# Substitutions in a minibinder against a halobacterial Gyd domain protein

The site on the Gyd domain protein from Halobacteria posed a mixed chemical problem: a binder had to cover a sheet face rich in leucine, valine and methionine while accommodating the glutamates, histidines and exposed backbone around it.

Target sequence: MPHQNEFTEYALLADIRTTDVQNPQELAAIWGPIRQECTDVGAEVTHSYAVLGEHDFLVLLDAPSRDVCFKASLIMERHGLDVQSMEVVPTEAFGELVEDL

Starting binder, 94 residues: SEEERLLAVAREQAIALAKAFAEHSPALPADFDADKERLDVSLIATPEESGGRAVFQIPFKDDGGRVPVRVFAFAVPDPENPDKPEISLALEHS

Predicted structure:
């Protein structure tokens, strides 16, 4: 299977569930296990950014399908994050609308 | 600096694309005019911090101050073609 040619980039918005993550050391400690467990199900966490406002993190993920992205979201939820996902789409996929801007 | 100028072009291109996509969103009023709104655009990451892409957060607020549409723009500045950064978007609808 040419999985690398079929990978899609997803953006995950994550919020800390404070009942499960109480301090900076606990917060720092979850990302190693999260990355490994995501890799084990076929997803690759490429970047994670601290954001301001309604959400705590923006997490970038390469996955071969939405089902694998969903598994990655469940992994993050097991580690104390509430997660929602969205697909990252190149703007050329929107055709002539992009060119008129 | 040249890097700051390239980032500023990428920012403006990202905003323009985000407005076009947001104006097609059913979560905003049909008469929403992104050009009449002051957008609180945030730079989440520079290209150095993100493996070559600037990352912008672009929230579109309704009259009540909620954010029914939020766009994350990922822009690769191109020094050889400064007016044509490569841009990808992710849209959150609440």
């Amino acid at each position: 299977m040419p999985h690398q040619n079929e990978f899609t980039e997803y953006a995950l918005l994550a919020d800390i569930r404070t009942t499960d993550v109480q301090n900076p050391q606990e917060l720092a400690a979850i990302w190693g296990p999260i990355r490994q467990e995501c890799t084990d199900v076929g997803a690759e966490v490429t970047h994670s950014y601290a954001v301001l406002g309604e959400h705590d993190f923006l997490v970038l993920l390469d996955a071969p399908s939405r089902d694998v992205c969903f598994k990655a979201s469940l992994i993050m939820e097991r580690h104390g994050l509430d997660v929602q996902s969205m697909e990252v789409v190149p703007t050329e996929a929107f055709g002539e609308l992009v060119e008129d801007l | 600096s040249e890097e700051e100028r390239l980032l500023a072009v990428a920012r403006e291109q990202a905003i323009a694309l985000a407005k076009a996509f947001a104006e097609h969103s059913p979560a905003l009023p049909a008469d929403f005019d992104a050009d009449k709104e002051r957008l609180d655009v945030s730079l989440i990451a520079t290209p150095e911090e993100s493996g070559g892409r600037a990352v912008f957060q672009i929230p579109f607020k309704d009259d009540g101050g909620r954010v029914p549409v939020r766009v994350f723009a990922f822009a690769v500045p191109d020094p050889e073609n400064p007016d044509k950064p490569e841009i990808s978007l992710a849209l959150e609808h609440s």

All structures, and every gain, loss or unchanged result described here, were computed rather than measured.

In the starting model, binder Phe72 and Phe74 covered the hydrophobic sheet, while binder Ile44, Ala45, Ser50 and Val55 surrounded target Tyr49. The binder's fourth strand formed backbone hydrogen bonds with target Val89 and Thr91, its first helix reached target Phe94, and two of its arginines paired with target glutamates. Each mutant was built from, and compared with, the best design so far, termed the template.

## R53K

The predicted affinity of the R53K mutant was far below the template's. Binder Arg53, in a loop, had formed a salt bridge with target Glu9; with lysine, no reliable complex emerged. Since the charge was retained, arginine's reach or hydrogen-bonding geometry may have mattered.

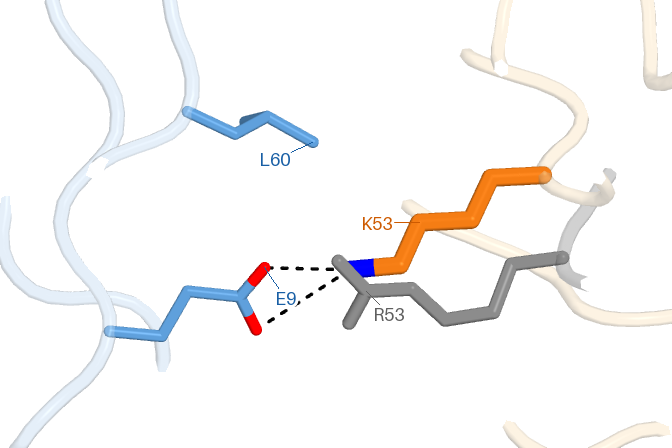
R53K beside target Glu9 and Leu60, with the old side chain in gray, the new one in orange and target residues in blue. Dashes in these pictures mark polar contacts in a single prediction; the text counts only contacts that most of the models share.

## A16Q and F72Y

The A16Q/F72Y mutant was dropped, with much weaker predicted binding. Binder Ala16, in the first helix, had only grazed target Leu101, whereas binder Phe72, in the third strand, had rested against target Leu13, Leu58 and Met86. The mutant could not be placed with confidence. A hydroxyl among those nonpolar side chains may have been costly, but the two substitutions were not separated.

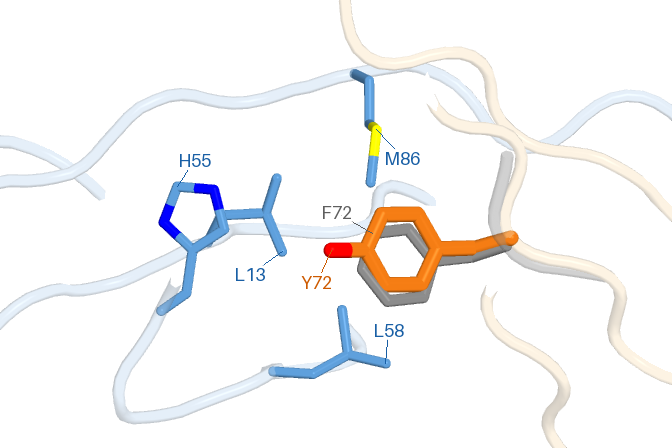
F72Y with target Leu13, His55, Leu58 and Met86.

## S50H

S50H registered as a large regression in modelled binding. Binder Ser50, in a loop, had hydrogen-bonded through its backbone to target His47 and lain against target Tyr49. The mutant had no dependable binding mode, perhaps because an imidazole ring did not fit beside those two aromatic residues.

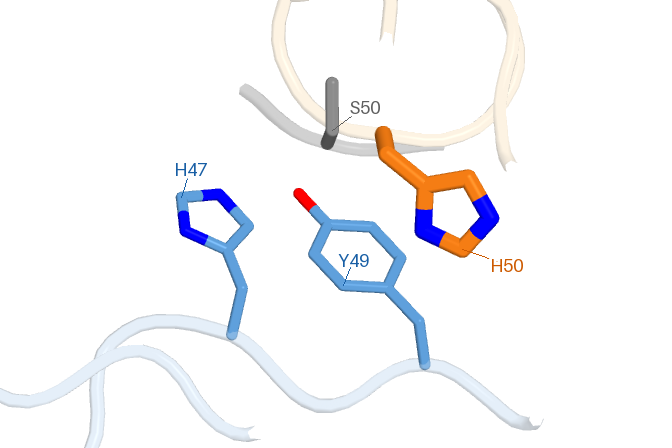
S50H with target His47 and Tyr49.

## Q57W and S88T

Here Q57W and S88T together sharply lowered predicted binding. Binder Gln57, in the second strand, had brushed target Leu52, and binder Ser88, in the fourth, had skimmed the target from Val88 to Thr91. The mutant's placement was uncertain. Added bulk at either position could have been responsible.

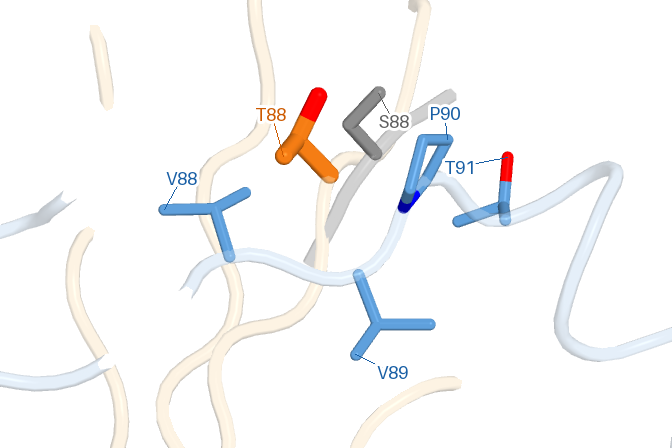
S88T with target Val88, Val89, Pro90 and Thr91.

## S50D

The S50D mutant looked like a step backward in the predictions. In place of the serine's backbone hydrogen bond to target His47, binder Asp50 hydrogen-bonded to both His47 and Tyr49 of the target and packed against them. These contacts did not explain the loss, although partly burying a carboxylate can cost more than its hydrogen bonds return.

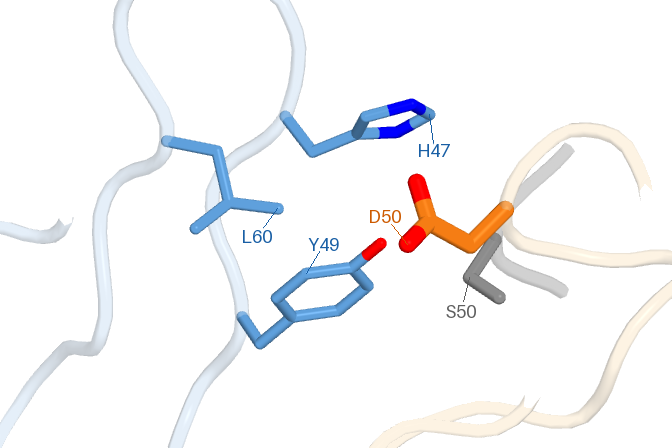
S50D with target His47, Tyr49 and Leu60.

## E49R

The computed affinity of the E49R mutant fell far short of the template's. Binder Glu49, in a loop, had made only glancing contact with target His47 and Tyr49, yet the charge reversal left no convincing complex. So slight a contact offered little explanation.

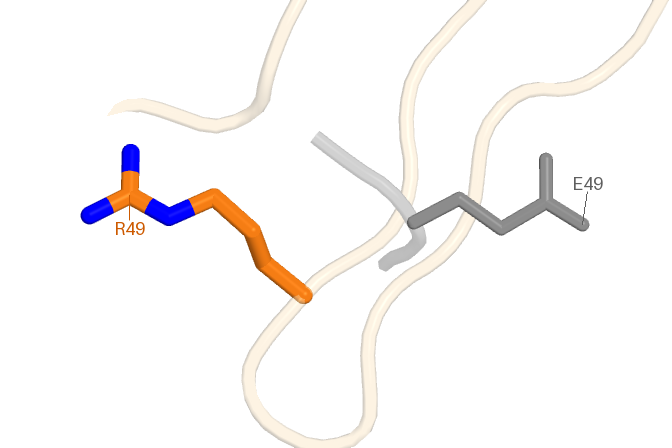
E49R laid onto the template's pose, with no target residue close enough to be drawn.

## I44V

The I44V mutant was predicted to bind better and became the template. In the binder's first strand, Val44 preserved the isoleucine's packing against target Tyr49 and Val51, and binder Gln57 gained a hydrogen bond to the backbone of target Leu52. Removing one carbon while keeping the β-branch may have let the surfaces settle closer.

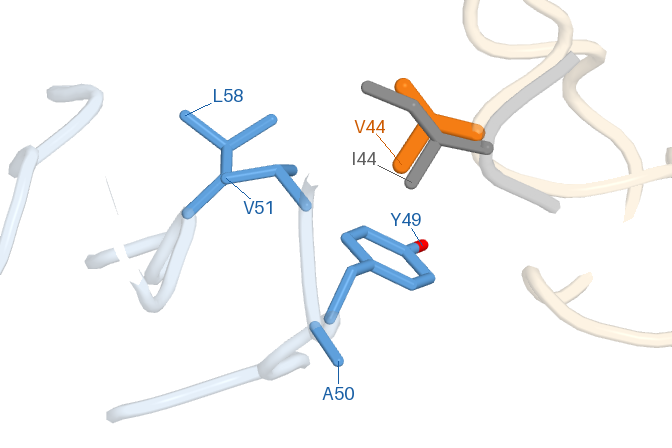
I44V with target Tyr49, Ala50, Val51 and Leu58.

## E49L and K84H

E49L with K84H marked a predicted regression from the new template. Both positions lay in binder loops. Leu49, like the glutamate, only brushed target His47 and Tyr49, and neither residue at binder position 84 held a steady contact. The interface therefore gave no clear reason for the decline.

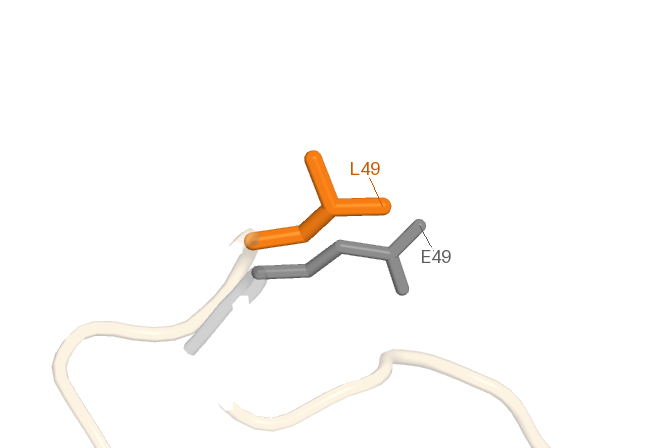
E49L, with no target residue near enough to be shown.

## F21I

F21I greatly reduced modelled binding. Binder Phe21 had projected from the first helix onto target Phe94, and the isoleucine mutant had no well-defined position on the target. A shorter, β-branched side chain probably could not replace the ring-to-ring contact.

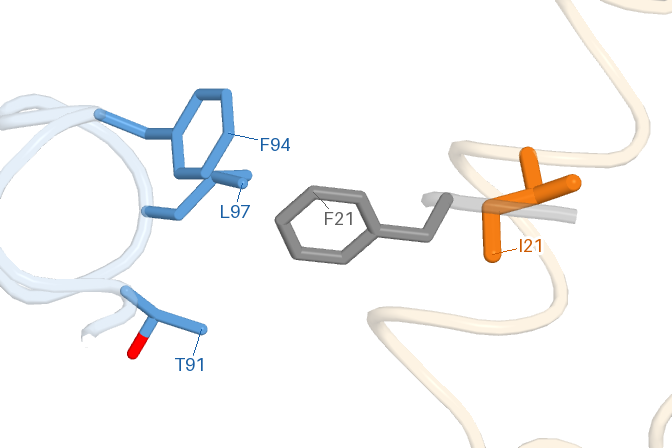
F21I laid onto the template's pose, with target Thr91, Phe94 and Leu97.

## V44L

The V44L mutant appeared, by computation, to be a large step backward. Binder Val44 had fitted against target Tyr49 and Val51, but leucine yielded no trustworthy complex. The order of valine, then isoleucine, then leucine suggested that this strand position favored both small size and β-branching.

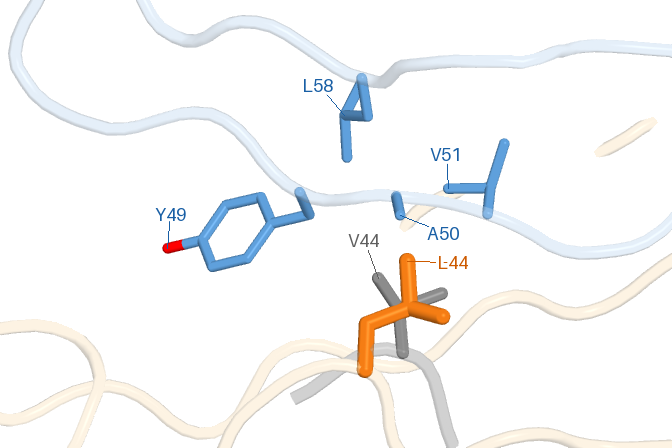
V44L with target Tyr49, Ala50, Val51 and Leu58.

## Q13M and V67Y

The expected affinity of the Q13M/V67Y mutant was much lower than the template's. Binder Gln13, in the first helix, had lacked a stable target contact, and binder Val67, in a loop, had just reached target Glu54. No reliable arrangement was found for the mutant. Tyrosine may have crowded that edge, but an effect of the methionine could not be excluded.

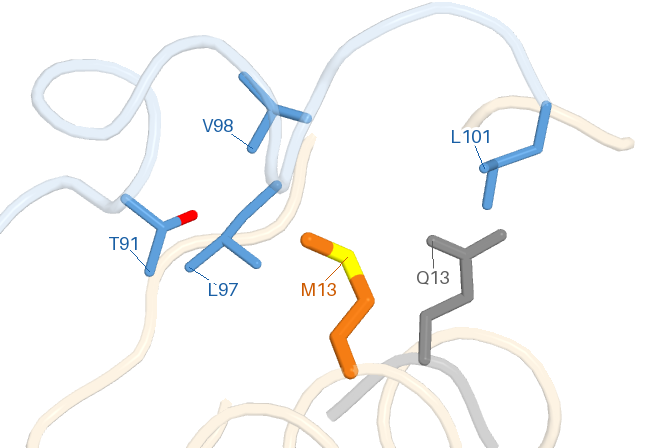
Q13M laid onto the template's pose, with target Thr91, Leu97, Val98 and Leu101.

## L17A and L91V

The L17A/L91V mutant showed stronger predicted binding, and both substitutions were carried forward. In the first helix, binder Leu17 had packed against target Thr91, which alanine merely grazed. In the fourth strand, binder Val91 touched target Met86 as lightly as leucine had. Packing was also lost between binder Ser50 and target Tyr49, and between binder Phe74 and target Leu58. The contacts thus did not account for the gain; valine's preference for strands was one possible contribution.

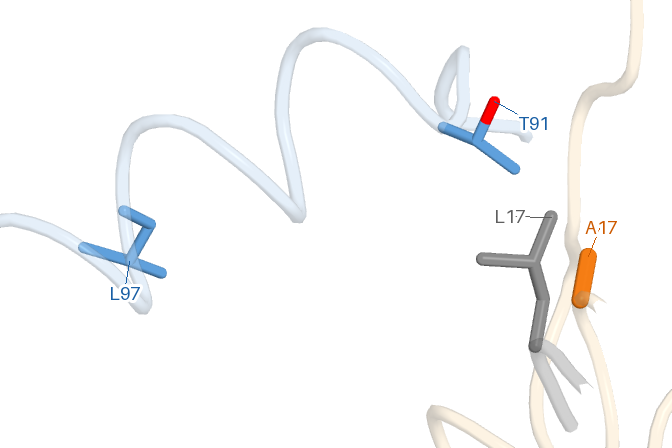
L17A with target Thr91 and Leu97.

## F74I

F74I was a severe regression in computed binding. Binder Phe74, in the third strand, had covered target Leu60 and Val88, and the mutant could not be reliably positioned. Although hydrophobic and suited to strands, isoleucine presumably lacked the breadth to span this patch.

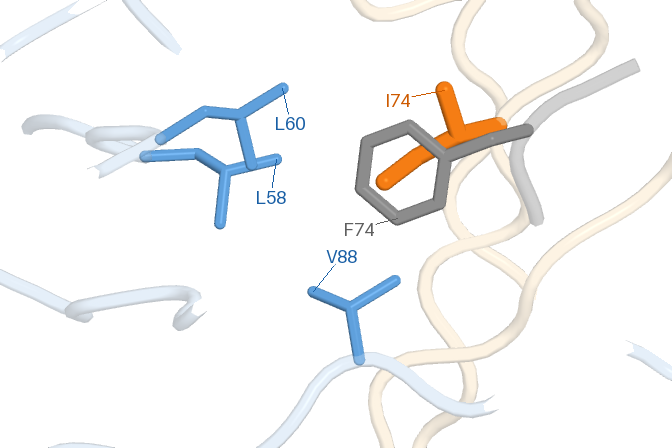
F74I with target Leu58, Leu60 and Val88.

## A45V

Here A45V lowered predicted binding. Binder Val45, in the first strand, still met target Tyr49, but its neighbor Val44 no longer did. Binder Gln57 also lost its hydrogen bond to target Leu52, and binder Phe72 its packing against target Leu58. The extra methyl groups seemed to hold the surfaces apart.

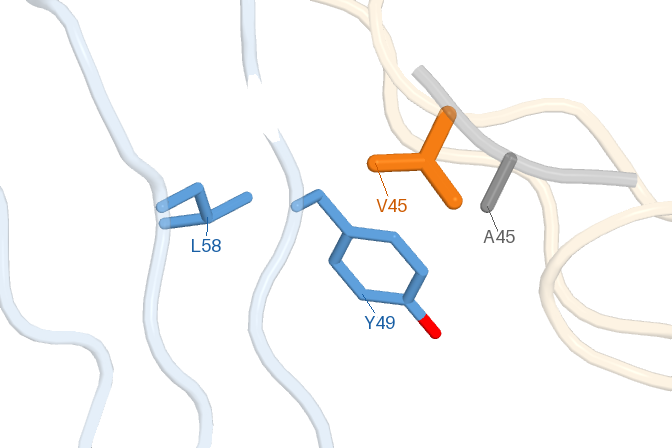
A45V with target Tyr49 and Leu58.

## E92D

The E92D mutant looked about level with the template in the predictions and was not adopted. Binder Glu92, in the fourth strand, had contacted target Leu13, His55 and Gln84, hydrogen-bonding to the last two. The shorter aspartate kept only the Leu13 contact. Those hydrogen bonds apparently offered little net benefit, perhaps because water could replace them.

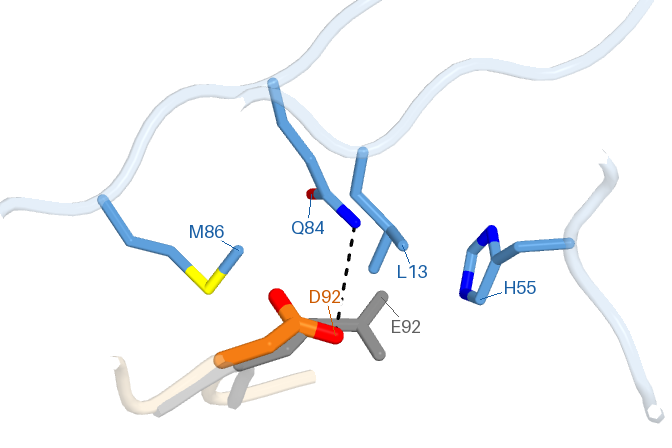
E92D with target Leu13, His55, Gln84 and Met86.

## R70L

The predicted affinity of the R70L mutant exceeded that of the template, which it replaced. Binder Arg70, in the third strand, had formed a salt bridge with target Glu54 and leaned on target His55. Leucine instead packed against Glu54, as binder Val67 now did too. Binder Phe74 regained target Leu58, and contact with target Met86 passed from binder Phe72 to Glu92. Compact nonpolar packing may have been worth more here than an ion pair made by a flexible side chain.

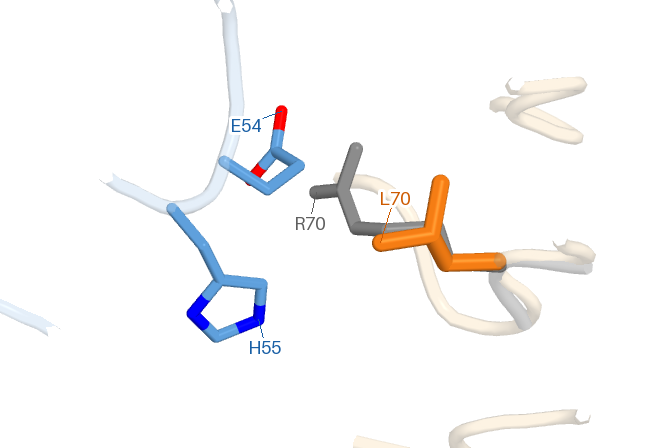
R70L with target Glu54 and His55.

## S88V

The S88V mutant was discarded, as it was predicted to bind far worse. Binder Val88 kept the serine's light contacts with target Val88, Val89 and Thr91, though not Pro90. Binder Val91 gained a backbone hydrogen bond with target Glu87, and binder Phe21 and Phe72 picked up target Val89 and Met86, respectively. However, binder Leu70 lost target Glu54, and binder Phe74 lost target Leu58 and Val88. The interface appeared to have shifted toward the strand edge at the expense of central packing.

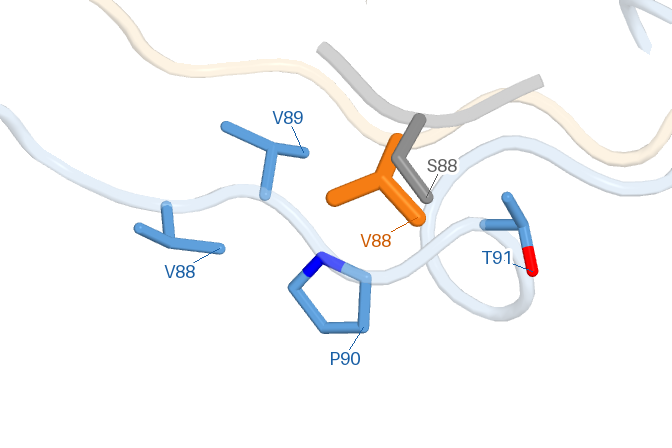
Binder S88V with target Val88, Val89, Pro90 and Thr91.

## E92H

E92H brought essentially no change in modelled binding, so the template was retained. Binder His92 packed against target Leu13, Gln84 and Met86 without the glutamate's hydrogen bonds. Binder Phe72 recovered target Met86, while binder Val67 and Leu70 lost their packing against target Glu54. As with aspartate, the hydrogen bonds at this position seemed dispensable.

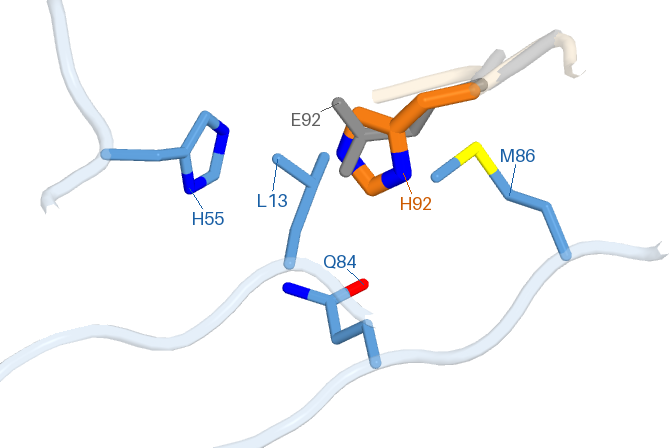
E92H with target Leu13, His55, Gln84 and Met86.

## V91L

V91L weakened predicted binding and was not kept. Either residue at binder position 91 only skimmed target Met86, and new packing between binder Glu92 and target Gln84 did not explain the loss. By reversing half of L17A/L91V, this mutant indicated that valine itself was useful, at least in this template, possibly by stabilizing the fourth strand.

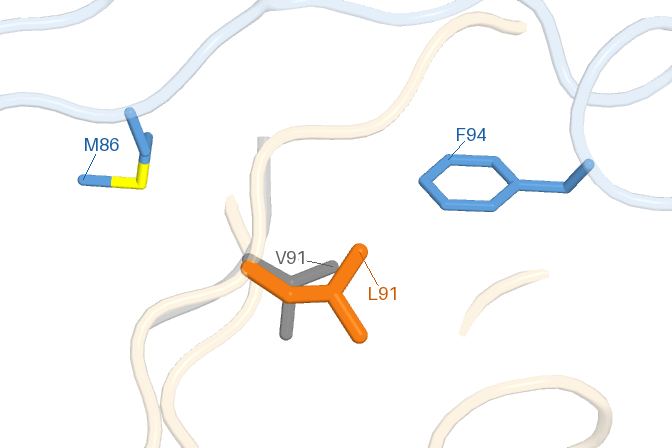
V91L with target Met86 and Phe94.

## The design carrying L17A, I44V, R70L and L91V

The best design overall was the template obtained with R70L. Its interface was confidently modelled, and it was predicted to bind far better than the starting design.

Final sequence: SEEERLLAVAREQAIAAAKAFAEHSPALPADFDADKERLDVSLVATPEESGGRAVFQIPFKDDGGRVPVLVFAFAVPDPENPDKPEISLAVEHS

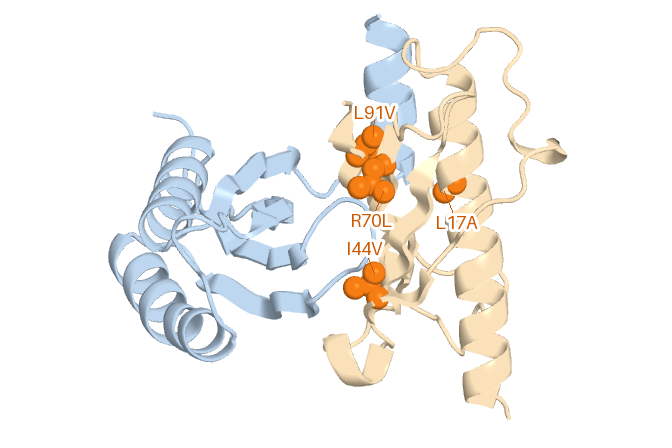
The whole final complex, with the target in pale blue, the binder in pale orange and the side chains that differ from the start as orange spheres.

## What the predictions favored

The predictions favored phenylalanine at binder positions 72 and 74, over target Leu13, Leu58, Leu60 and Val88, and at binder position 21, against target Phe94. Isoleucine was a poor replacement at 21 and 74; tyrosine at 72 fared badly but was tested only in a pair. Alongside this core, binder Ile87 and Leu89 formed backbone hydrogen bonds with target Thr91 and Val89.

Around target Tyr49, small binder residues were preferred: Val44, Ala45 and Ser50. In the binder's fourth strand, serine was favored at 88 and valine at 91, while Ala17 in the helix was accepted without its own effect being isolated. The value of charge depended on location. Arginine outperformed lysine at binder position 53, opposite target Glu9, but leucine outperformed arginine at binder position 70, opposite target Glu54. Binder position 92 accepted glutamate, aspartate or histidine. The predictions argued against adding bulk at binder positions 44, 45, 50 and 88, reversing the charge at 49, or giving up the aromatic rings at 21 and 74.